# Side-chain substitutions in a minibinder against a Bradyrhizobium cupin

The surface covered by the binder consisted of two short strand segments and neighbouring loops on a cupin domain-containing protein from Bradyrhizobium. It was examined with variants of a 79-residue minibinder. All structures were predicted, and every verdict on binding came from scoring those models, not from measurement.

Target sequence: MKFAYLGSVIMLLAAPLRAGENGIVEKPILSTSTTAIDQPLVLSLDDPQVTVSVYEIRPGTVLPEHQHKYPRYGYVLSGQLRVTYTATGRSDVYGPGDFVVEAIERWHTGRAEGLEPVKLLVIDQVERGQKNIDIRK

Starting binder sequence: NKIRYWIIEIEDKDGEEYYNFLAIDEDYGYTEEELDQAVEEFVEDIREALEEGGILDINITSREATHDEYVEEMREYYQ

Predicted complex (target, then binder):
Amino acid sequence: MKFAYLGSVIMLLAAPLRAGENGIVEKPILSTSTTAIDQPLVLSLDDPQVTVSVYEIRPGTVLPEHQHKYPRYGYVLSGQLRVTYTATGRSDVYGPGDFVVEAIERWHTGRAEGLEPVKLLVIDQVERGQKNIDIRK
Amino acid sequence: NKIRYWIIEIEDKDGEEYYNFLAIDEDYGYTEEELDQAVEEFVEDIREALEEGGILDINITSREATHDEYVEEMREYYQ
């Protein structure tokens, strides 16, 4: 019997493919008005400075308890990063392609998990000349 | 979990000082030899990055630190 498979194939709909204009394909990653822990974003800088770095973090590395006064954004290029918030014990894991709007003025730790180094693009929006890390005593 | 800490102290030929910091969770299963190698590789990564940025004749030392030493040095560096 050579024709017995004419039944319909039901495909579960994945998220719609977004086609851009002029040969561009848009792949949304994140759209948010809150930080990773649901704080409202308030973006007000008098003399803004943008700083961009790539962090490379070996497996098993621990990032000490710290917080950020200014907005920080992270994009995981490789590896797995665990972020744990001290006050609540909440823990989130970020892997490749994940974008994080980091918590503002909340103590947290970080750990590079898994077998591969964490490579992390870090974007800070600060007042000119200011550092954006406060280490807990 | 027991965490071990290192402070990396860097001085260039002009006497400019730079610092870096490493903390590793021992529960990850590293032996003492593997930790020593990880610290050495971290130091070499720092050297390579600085040399690519044009900072040459770099003296780098590493020392294991207590938690309190590590935190205090980081706080001073980031202030």
């Amino acid at each position: 019997m050579k024709f017995a498979y004419l039944g319909s194939v039901i495909m579960l709909l994945a998220a719609p493919l977004r086609a851009g204009e002029n040969g561009i394909v848009e792949k949304p990653i994140l759209s948010t008005s809150t930080t990773a822990i649901d704080q409202p974003l308030v973006l007000s800088l008098d003399d803004p400075q943008v700083t961009v770095s790539v962090y490379e973090i070996r497996p098993g590395t621990v990032l000490p308890e710290h917080q950020h006064k200014y907005p920080r954004y992270g994009y995981v290029l490789s590896g797995q990063l665990r972020v744990t918030y001290t006050a609540t014990g909440r823990s989130d894991v970020y892997g490749p392609g994940d974008f994080v709007v980091e918590a503002i003025e909340r103590w947290h730790t970080g750990r590079a998990e898994g077998l591969e180094p964490v490579k992390l693009l870090v974007i800070d929006q600060v007042e000119r000349g200011q550092k954006n890390i406060d280490i807990r005593k | 979990n027991k965490i071990r800490y290192w402070i990396i102290e860097i001085e260039d030929k002009d006497g400019e000082e730079y610092y870096n910091f490493l903390a590793i969770d021992e529960d990850y299963g590293y032996t003492e030899e593997e930790l020593d190698q990880a610290v050495e590789e971290f130091v070499e990564d720092i050297r390579e990055a600085l040399e690519e940025g044009g900072i040459l004749d770099i003296n780098i030392t590493s020392r294991e630190a207590t938690h309190d030493e590590y935190v205090e040095e980081m706080r001073e560096y980031y202030q």

Each step was built on, and compared with, the best design so far, termed the template. Substitutions always refer to the binder.

## The helices and strand 2

The first step, p.Glu40Lys + p.Val71Ile, altered helices 1 and 2 of the starting design, which had no reliable pose from which to read contacts. The variant outperformed it in silico and became the template. Ile71 packed against target Ile135, while Lys40 made no consistent contact. Added hydrophobic bulk may have helped, but the two effects were not separated.

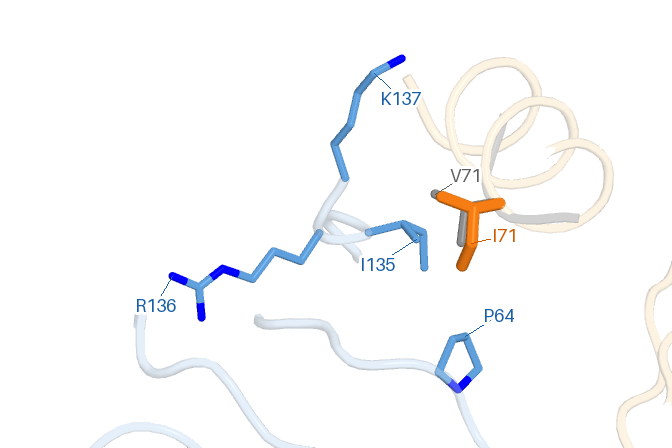
Binder p.Val71Ile beside target Pro64 and Ile135–Lys137, with the old side chain gray, the new one orange and target residues blue. Each close-up shows one of several predicted models, with close polar atoms joined by dashes; only those that persist from model to model count as bonds in the text.

Step 2 introduced p.Ala23Phe + p.Phe42Leu. Ala23, in strand 2, shared a backbone hydrogen bond with target Val62 and packed against it; Phe42, in helix 1, grazed target Arg58. The pair was predicted to weaken binding greatly, and no dependable pose remained. An aromatic ring might have crowded the paired strands, or losing Phe42 might have loosened the binder's core.

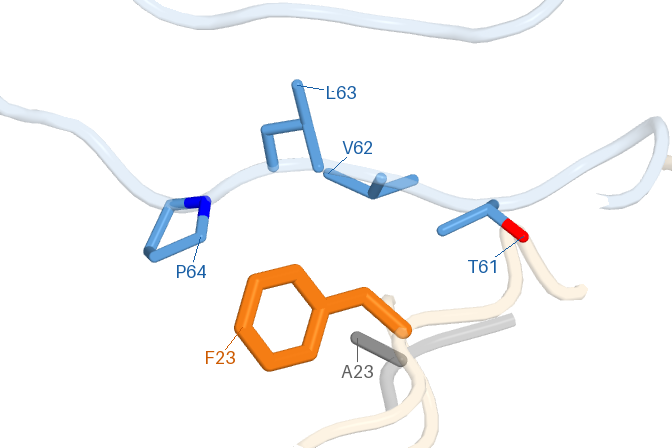
Binder p.Ala23Phe near target Thr61–Pro64, with the variant superimposed on the earlier design's pose.

In step 3, p.Glu41Asp + p.Tyr70Lys + p.Arg75His replaced three contacting residues. Glu41 in helix 1 formed a salt bridge with target Arg58. In helix 2, Tyr70 rested on target Pro64, and Arg75 hydrogen-bonded to the backbone of target Ile135 while packing against it and Lys137. The variant was far inferior by the score and could not be placed with confidence. Aspartate and histidine may have lacked the necessary reach, and lysine offered no ring to cover the proline.

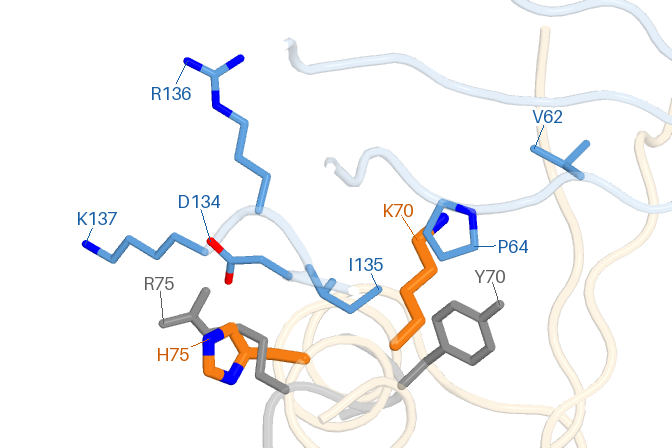
Binder p.Arg75His and p.Tyr70Lys with target Val62, Pro64 and Asp134–Lys137.

## Around target Arg58 to Val62

Step 4 combined p.Tyr28Leu + p.Ala38Leu + p.Arg63Lys. The binder's loop residue Tyr28 lay against target Pro59, Gly60, Glu113 and Gly114, hydrogen-bonding to the Gly114 backbone. Ala38 in helix 1 touched target Arg58, and Arg63 in strand 3 had no regular partner. This design underperformed severely in silico, and its placement became uncertain. Loss of the flat ring or crowding at position 38 could each have been responsible.

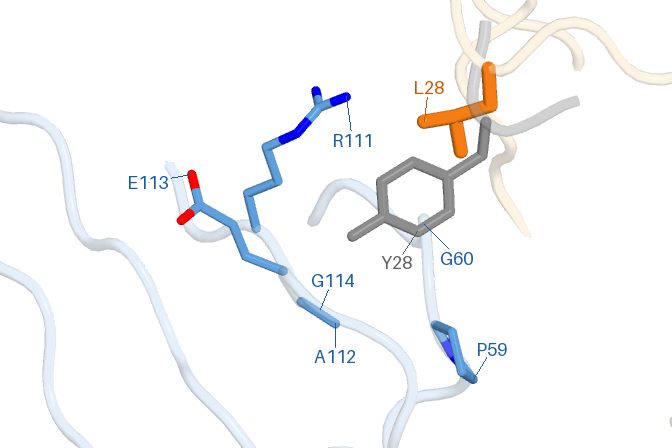
Binder p.Tyr28Leu with target Pro59, Gly60 and Arg111–Gly114.

Step 5, p.Ile24Val + p.Phe42Tyr, concerned two marginal contacts: Ile24 in strand 2 brushed target Gly60 and Thr61, as Phe42 did Arg58. A weaker binder was expected, and the model gave no trustworthy pose. Such light contacts explained little, so altered packing within the binder was a possibility.

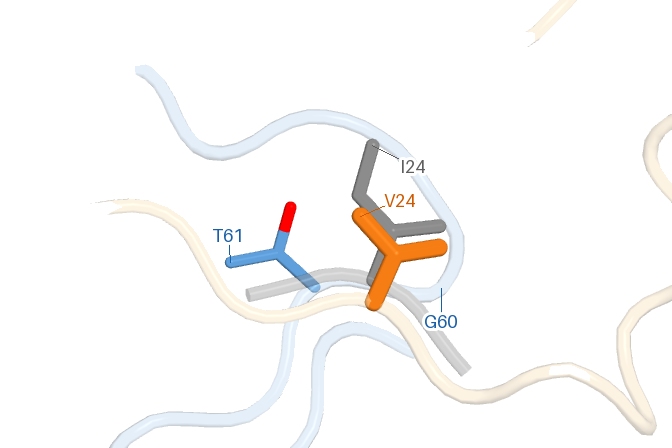
Binder p.Ile24Val beside target Gly60 and Thr61.

Step 6 applied p.Ala23Leu alone, at the residue paired with target Val62. Predicted binding was essentially unchanged, and the template stood. Leu23 preserved the backbone bond and packed on target Val62 and Pro64. Binder Tyr70 and Met74 left Pro64, Met74 reached target Lys137, and Tyr28 lost target Glu113. The larger side chain apparently traded one set of contacts for another.

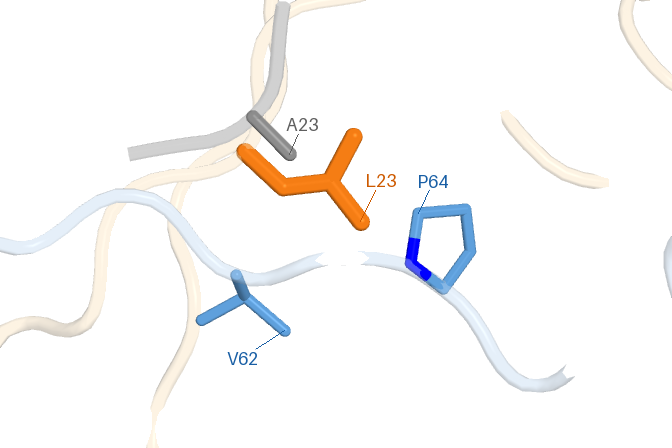
Binder p.Ala23Leu with target Val62 and Pro64.

## Helix 2 and target Ile133 and Ile135

Step 7 made three substitutions in helix 2, p.Ile71Arg + p.Met74Ile + p.Tyr78Trp. All three original residues packed on target Ile135, with Met74 also covering target Pro64 and Tyr78 target Ile133. The score placed the variant far below the template, and no convincing pose emerged. Charge, β-branching and a larger ring had arrived together at a nonpolar patch, and any of them might have disturbed the fit.

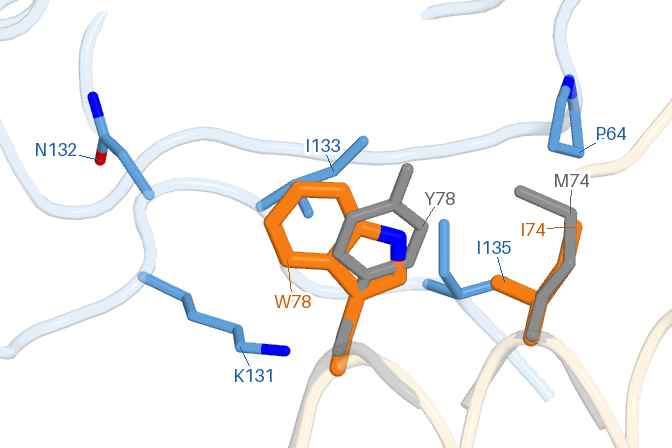
Binder p.Tyr78Trp and p.Met74Ile near target Pro64, Lys131–Ile133 and Ile135, with the variant overlaid on the earlier design's pose.

In step 8, p.Asn1Glu + p.Tyr78Gln changed the N-terminal residue, which skimmed target Arg111, and the tyrosine lying on the two target isoleucines. Binding was predicted to weaken, and the binder's position was unresolved. Polar glutamine probably covered the isoleucines poorly, although an effect of Glu1 could not be excluded.

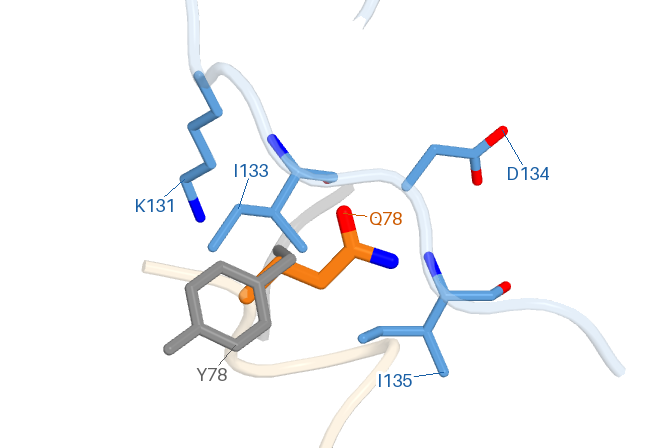
Binder p.Tyr78Gln with target Lys131 and Ile133–Ile135.

## Strand 2, its adjoining loop and the periphery

Step 9, p.Tyr28Phe, removed the hydroxyl from the loop residue that hydrogen-bonded to target Gly114. The variant was superior by the score and was carried forward. Phe28 gave up that bond and the target Glu113 contact but stayed on Pro59, Gly60 and Gly114, while binder Ile24 settled against target Gly60 and Thr61. The ring therefore seemed to be what mattered, plausibly because glycines leave exposed backbone on which a flat group can lie.

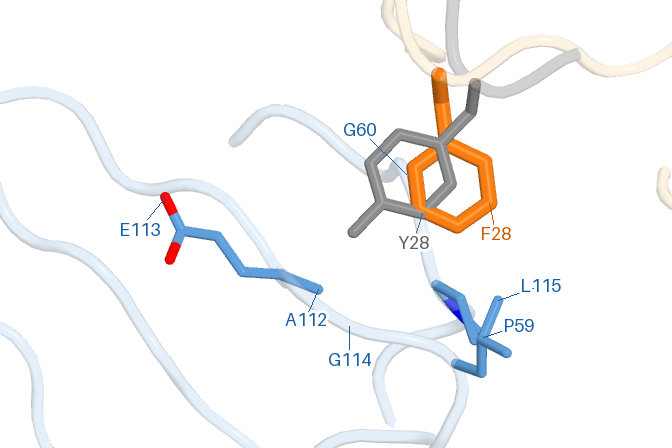
Binder p.Tyr28Phe with target Pro59, Gly60 and Ala112–Leu115.

Step 10 tested p.Phe42Tyr + p.Leu56Tyr + p.Tyr77Gln. Phe42 was at the fringe of target Arg58, loop residue Leu56 had no lasting contact, and the backbone of Tyr77 in helix 2 hydrogen-bonded to target Lys131. The combination underperformed in silico. Both new tyrosines left the contacts as they were, but Gln77 only brushed Lys131. The lost bond may have contributed, though its cause was unclear.

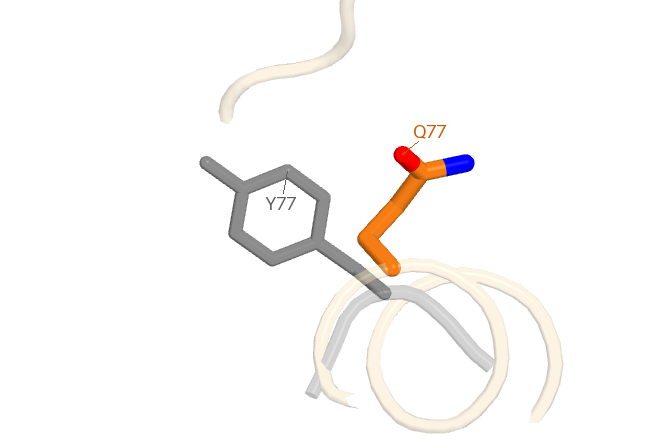
Binder p.Tyr77Gln, with no target residue near enough to be drawn.

Step 11 comprised p.Glu9Phe + p.Leu22Gln + p.Tyr77Gln. Glu9 in strand 1 had no stable target contact, Leu22 in strand 2 lightly met target Thr61, and Tyr77 held its backbone bond to target Lys131. Expected to be a stronger binder, this variant became the template. Gln22 hydrogen-bonded to Thr61, Gln77 retained the Lys131 bond, and Phe9 remained unengaged. The new polar pairing may have outweighed the packing lost by binder Ala23 on target Val62 and by Ile24 on Gly60 and Thr61.

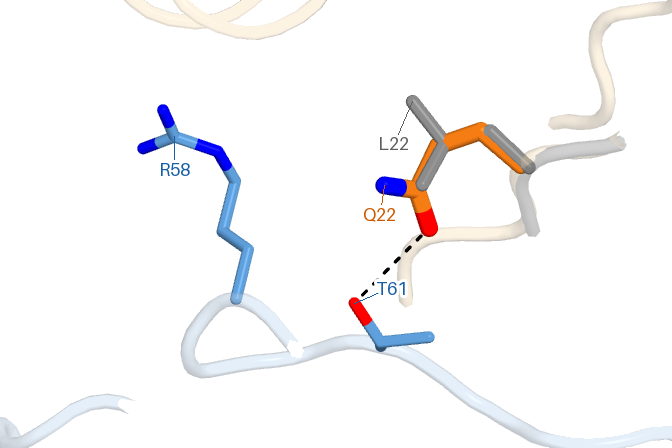
Binder p.Leu22Gln with target Arg58 and Thr61.

Step 12, p.Asp25Asn, neutralized a strand 2 residue that paired with the backbone of target Gly60 and both packed against and formed a salt bridge with target Arg111. Predicted binding weakened sharply, leaving no credible pose. Since asparagine is similar in size and can make the same backbone bond, the negative charge was probably the essential feature.

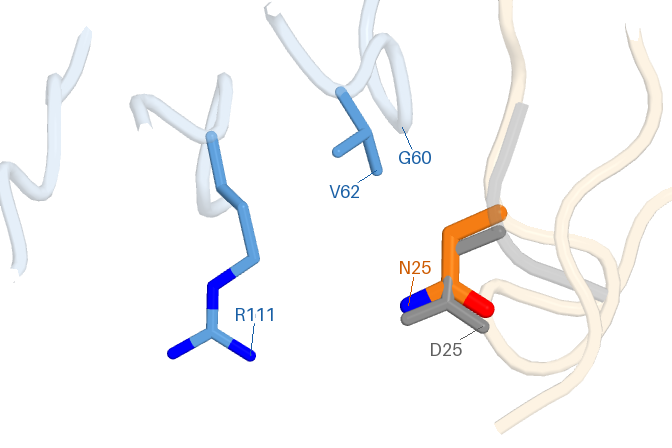
Binder p.Asp25Asn with target Gly60, Val62 and Arg111.

In step 13, p.Ser62Ala altered a strand 3 residue with no persistent target contact. The variant performed on a par with the template, which was retained. Binder Ala62 was equally uninvolved, suggesting that the interface had no use for the hydroxyl.

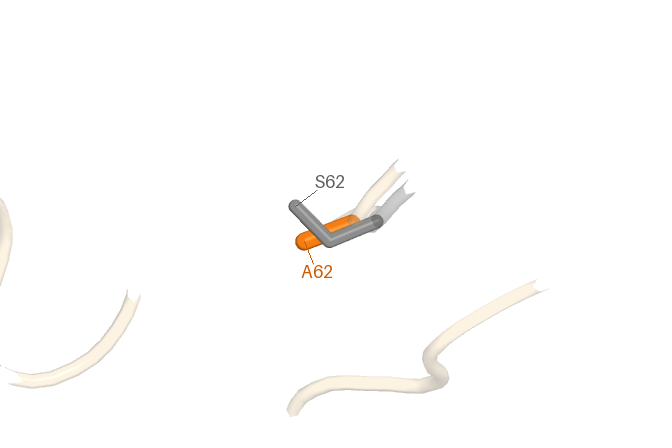
Binder p.Ser62Ala, with no target residue within drawing distance.

Step 14, p.Gln22Leu, reverted the residue hydrogen-bonded to target Thr61. The result was markedly inferior by the score. Leu22 made only glancing contact with Thr61, and renewed packing of binder Ile24 on target Gly60 and Thr61 did not compensate. This single reversion supported a major role for Gln22, probably as a partner for the threonine hydroxyl.

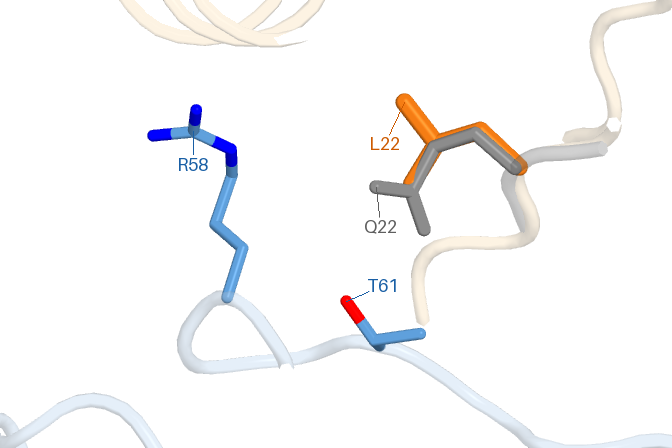
Binder p.Gln22Leu with target Arg58 and Thr61.

Step 15 introduced p.Tyr30Asp in the loop, where the tyrosine packed on target Pro59 and hydrogen-bonded to its backbone. A much weaker binder was predicted, with no well-defined pose. Aspartate could presumably neither cover the proline ring nor donate a hydrogen bond to its carbonyl.

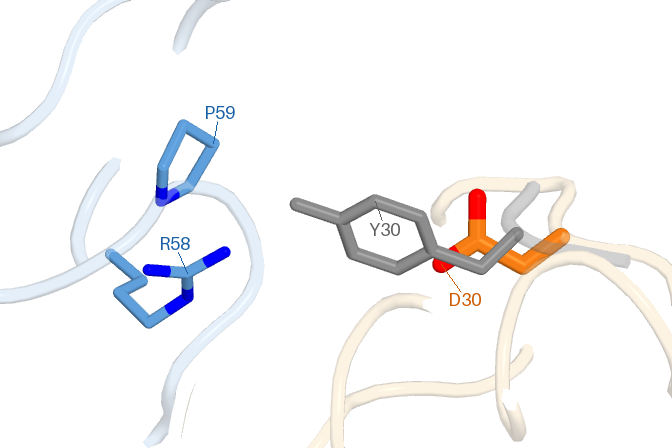
Binder p.Tyr30Asp beside target Arg58 and Pro59.

## The helix 2 face and outlying positions

Step 16 joined p.Tyr18Arg + p.Glu73Lys + p.Met74Leu. Neither Tyr18 in strand 2 nor Glu73 in helix 2 engaged the target consistently, whereas Met74 packed on target Pro64 and Ile135. The variant outperformed the template in silico and replaced it. Leu74 kept both contacts, and the new basic residues made no steady ones. Binder Ile24 regained target Gly60, while Tyr70 lost target Pro64 and Ile71 lost target Ile135. These shifts did not clearly explain the gain, though leucine may have suited both the helix and the nonpolar patch.

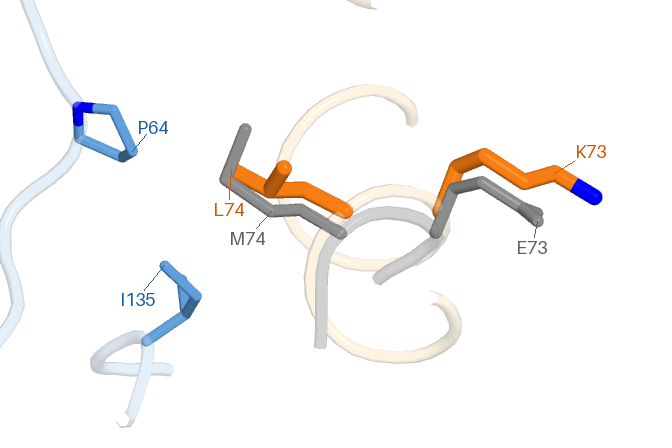
Binder p.Met74Leu and p.Glu73Lys with target Pro64 and Ile135.

Step 17 tested p.Asn1Met + p.Phe42Tyr + p.Arg63Lys. Asn1 and Arg63 had no regular partners in this template, and Phe42 still grazed target Arg58. The substitutions were predicted to weaken binding. Met1 packed on target Arg111 and the other two contacts were unaltered, leaving the decline unexplained. Tyr42 had appeared in three inferior variants, but never alone.

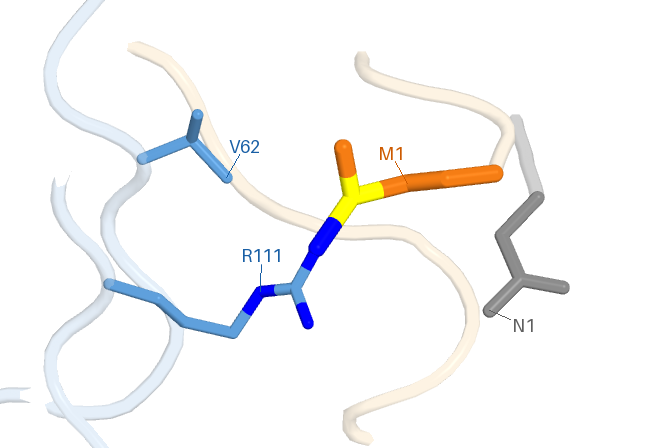
Binder p.Asn1Met with target Val62 and Arg111.

## The assembled interface

The best design was that of step 16, carrying p.Glu9Phe + p.Tyr18Arg + p.Leu22Gln + p.Tyr28Phe + p.Glu40Lys + p.Val71Ile + p.Glu73Lys + p.Met74Leu + p.Tyr77Gln. It was far superior to the start by the score, and its interface was predicted with confidence.

Final binder sequence: NKIRYWIIFIEDKDGEERYNFQAIDEDFGYTEEELDQAVKEFVEDIREALEEGGILDINITSREATHDEYIEKLREQYQ

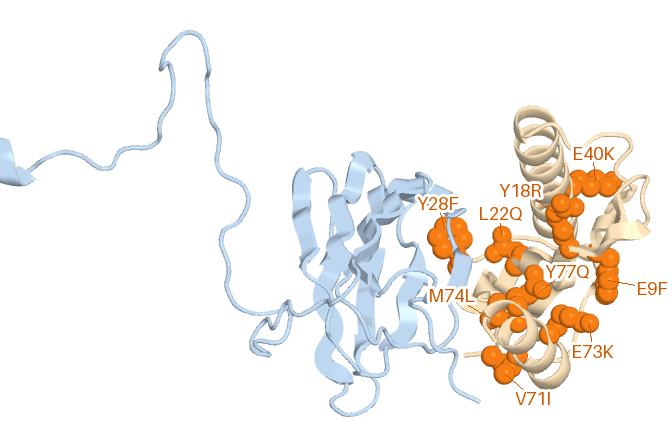
The whole final complex, with the target pale blue, the binder pale orange and side chains differing from the start as orange spheres.

The predictions favored a binder strand paired with target Gly60 and Val62 through the backbones of positions 25 and 23, the latter accepting alanine or leucine. Single substitutions gave the clearest preferences: glutamine at 22 for target Thr61, a carboxylate at 25 for target Arg111, phenylalanine at 28 over the target's Pro59, Gly60 and Gly114, and tyrosine at 30 on Pro59. Leucine at 22, asparagine at 25 and aspartate at 30 were strongly disfavored.

Support for the helices came from combined substitutions and was less certain. The models favored a small residue at 38 and glutamate at 41 against target Arg58, with phenylalanine kept at 42. Leu74, Arg75 and Tyr78 covered the target's Pro64, Ile133, Ile135 and Lys137, and the binder's C-terminal backbone bonded to target Lys131. The predictions argued against shortening the charged side chains at 41 and 75 or placing polar residues in the hydrophobic face of helix 2.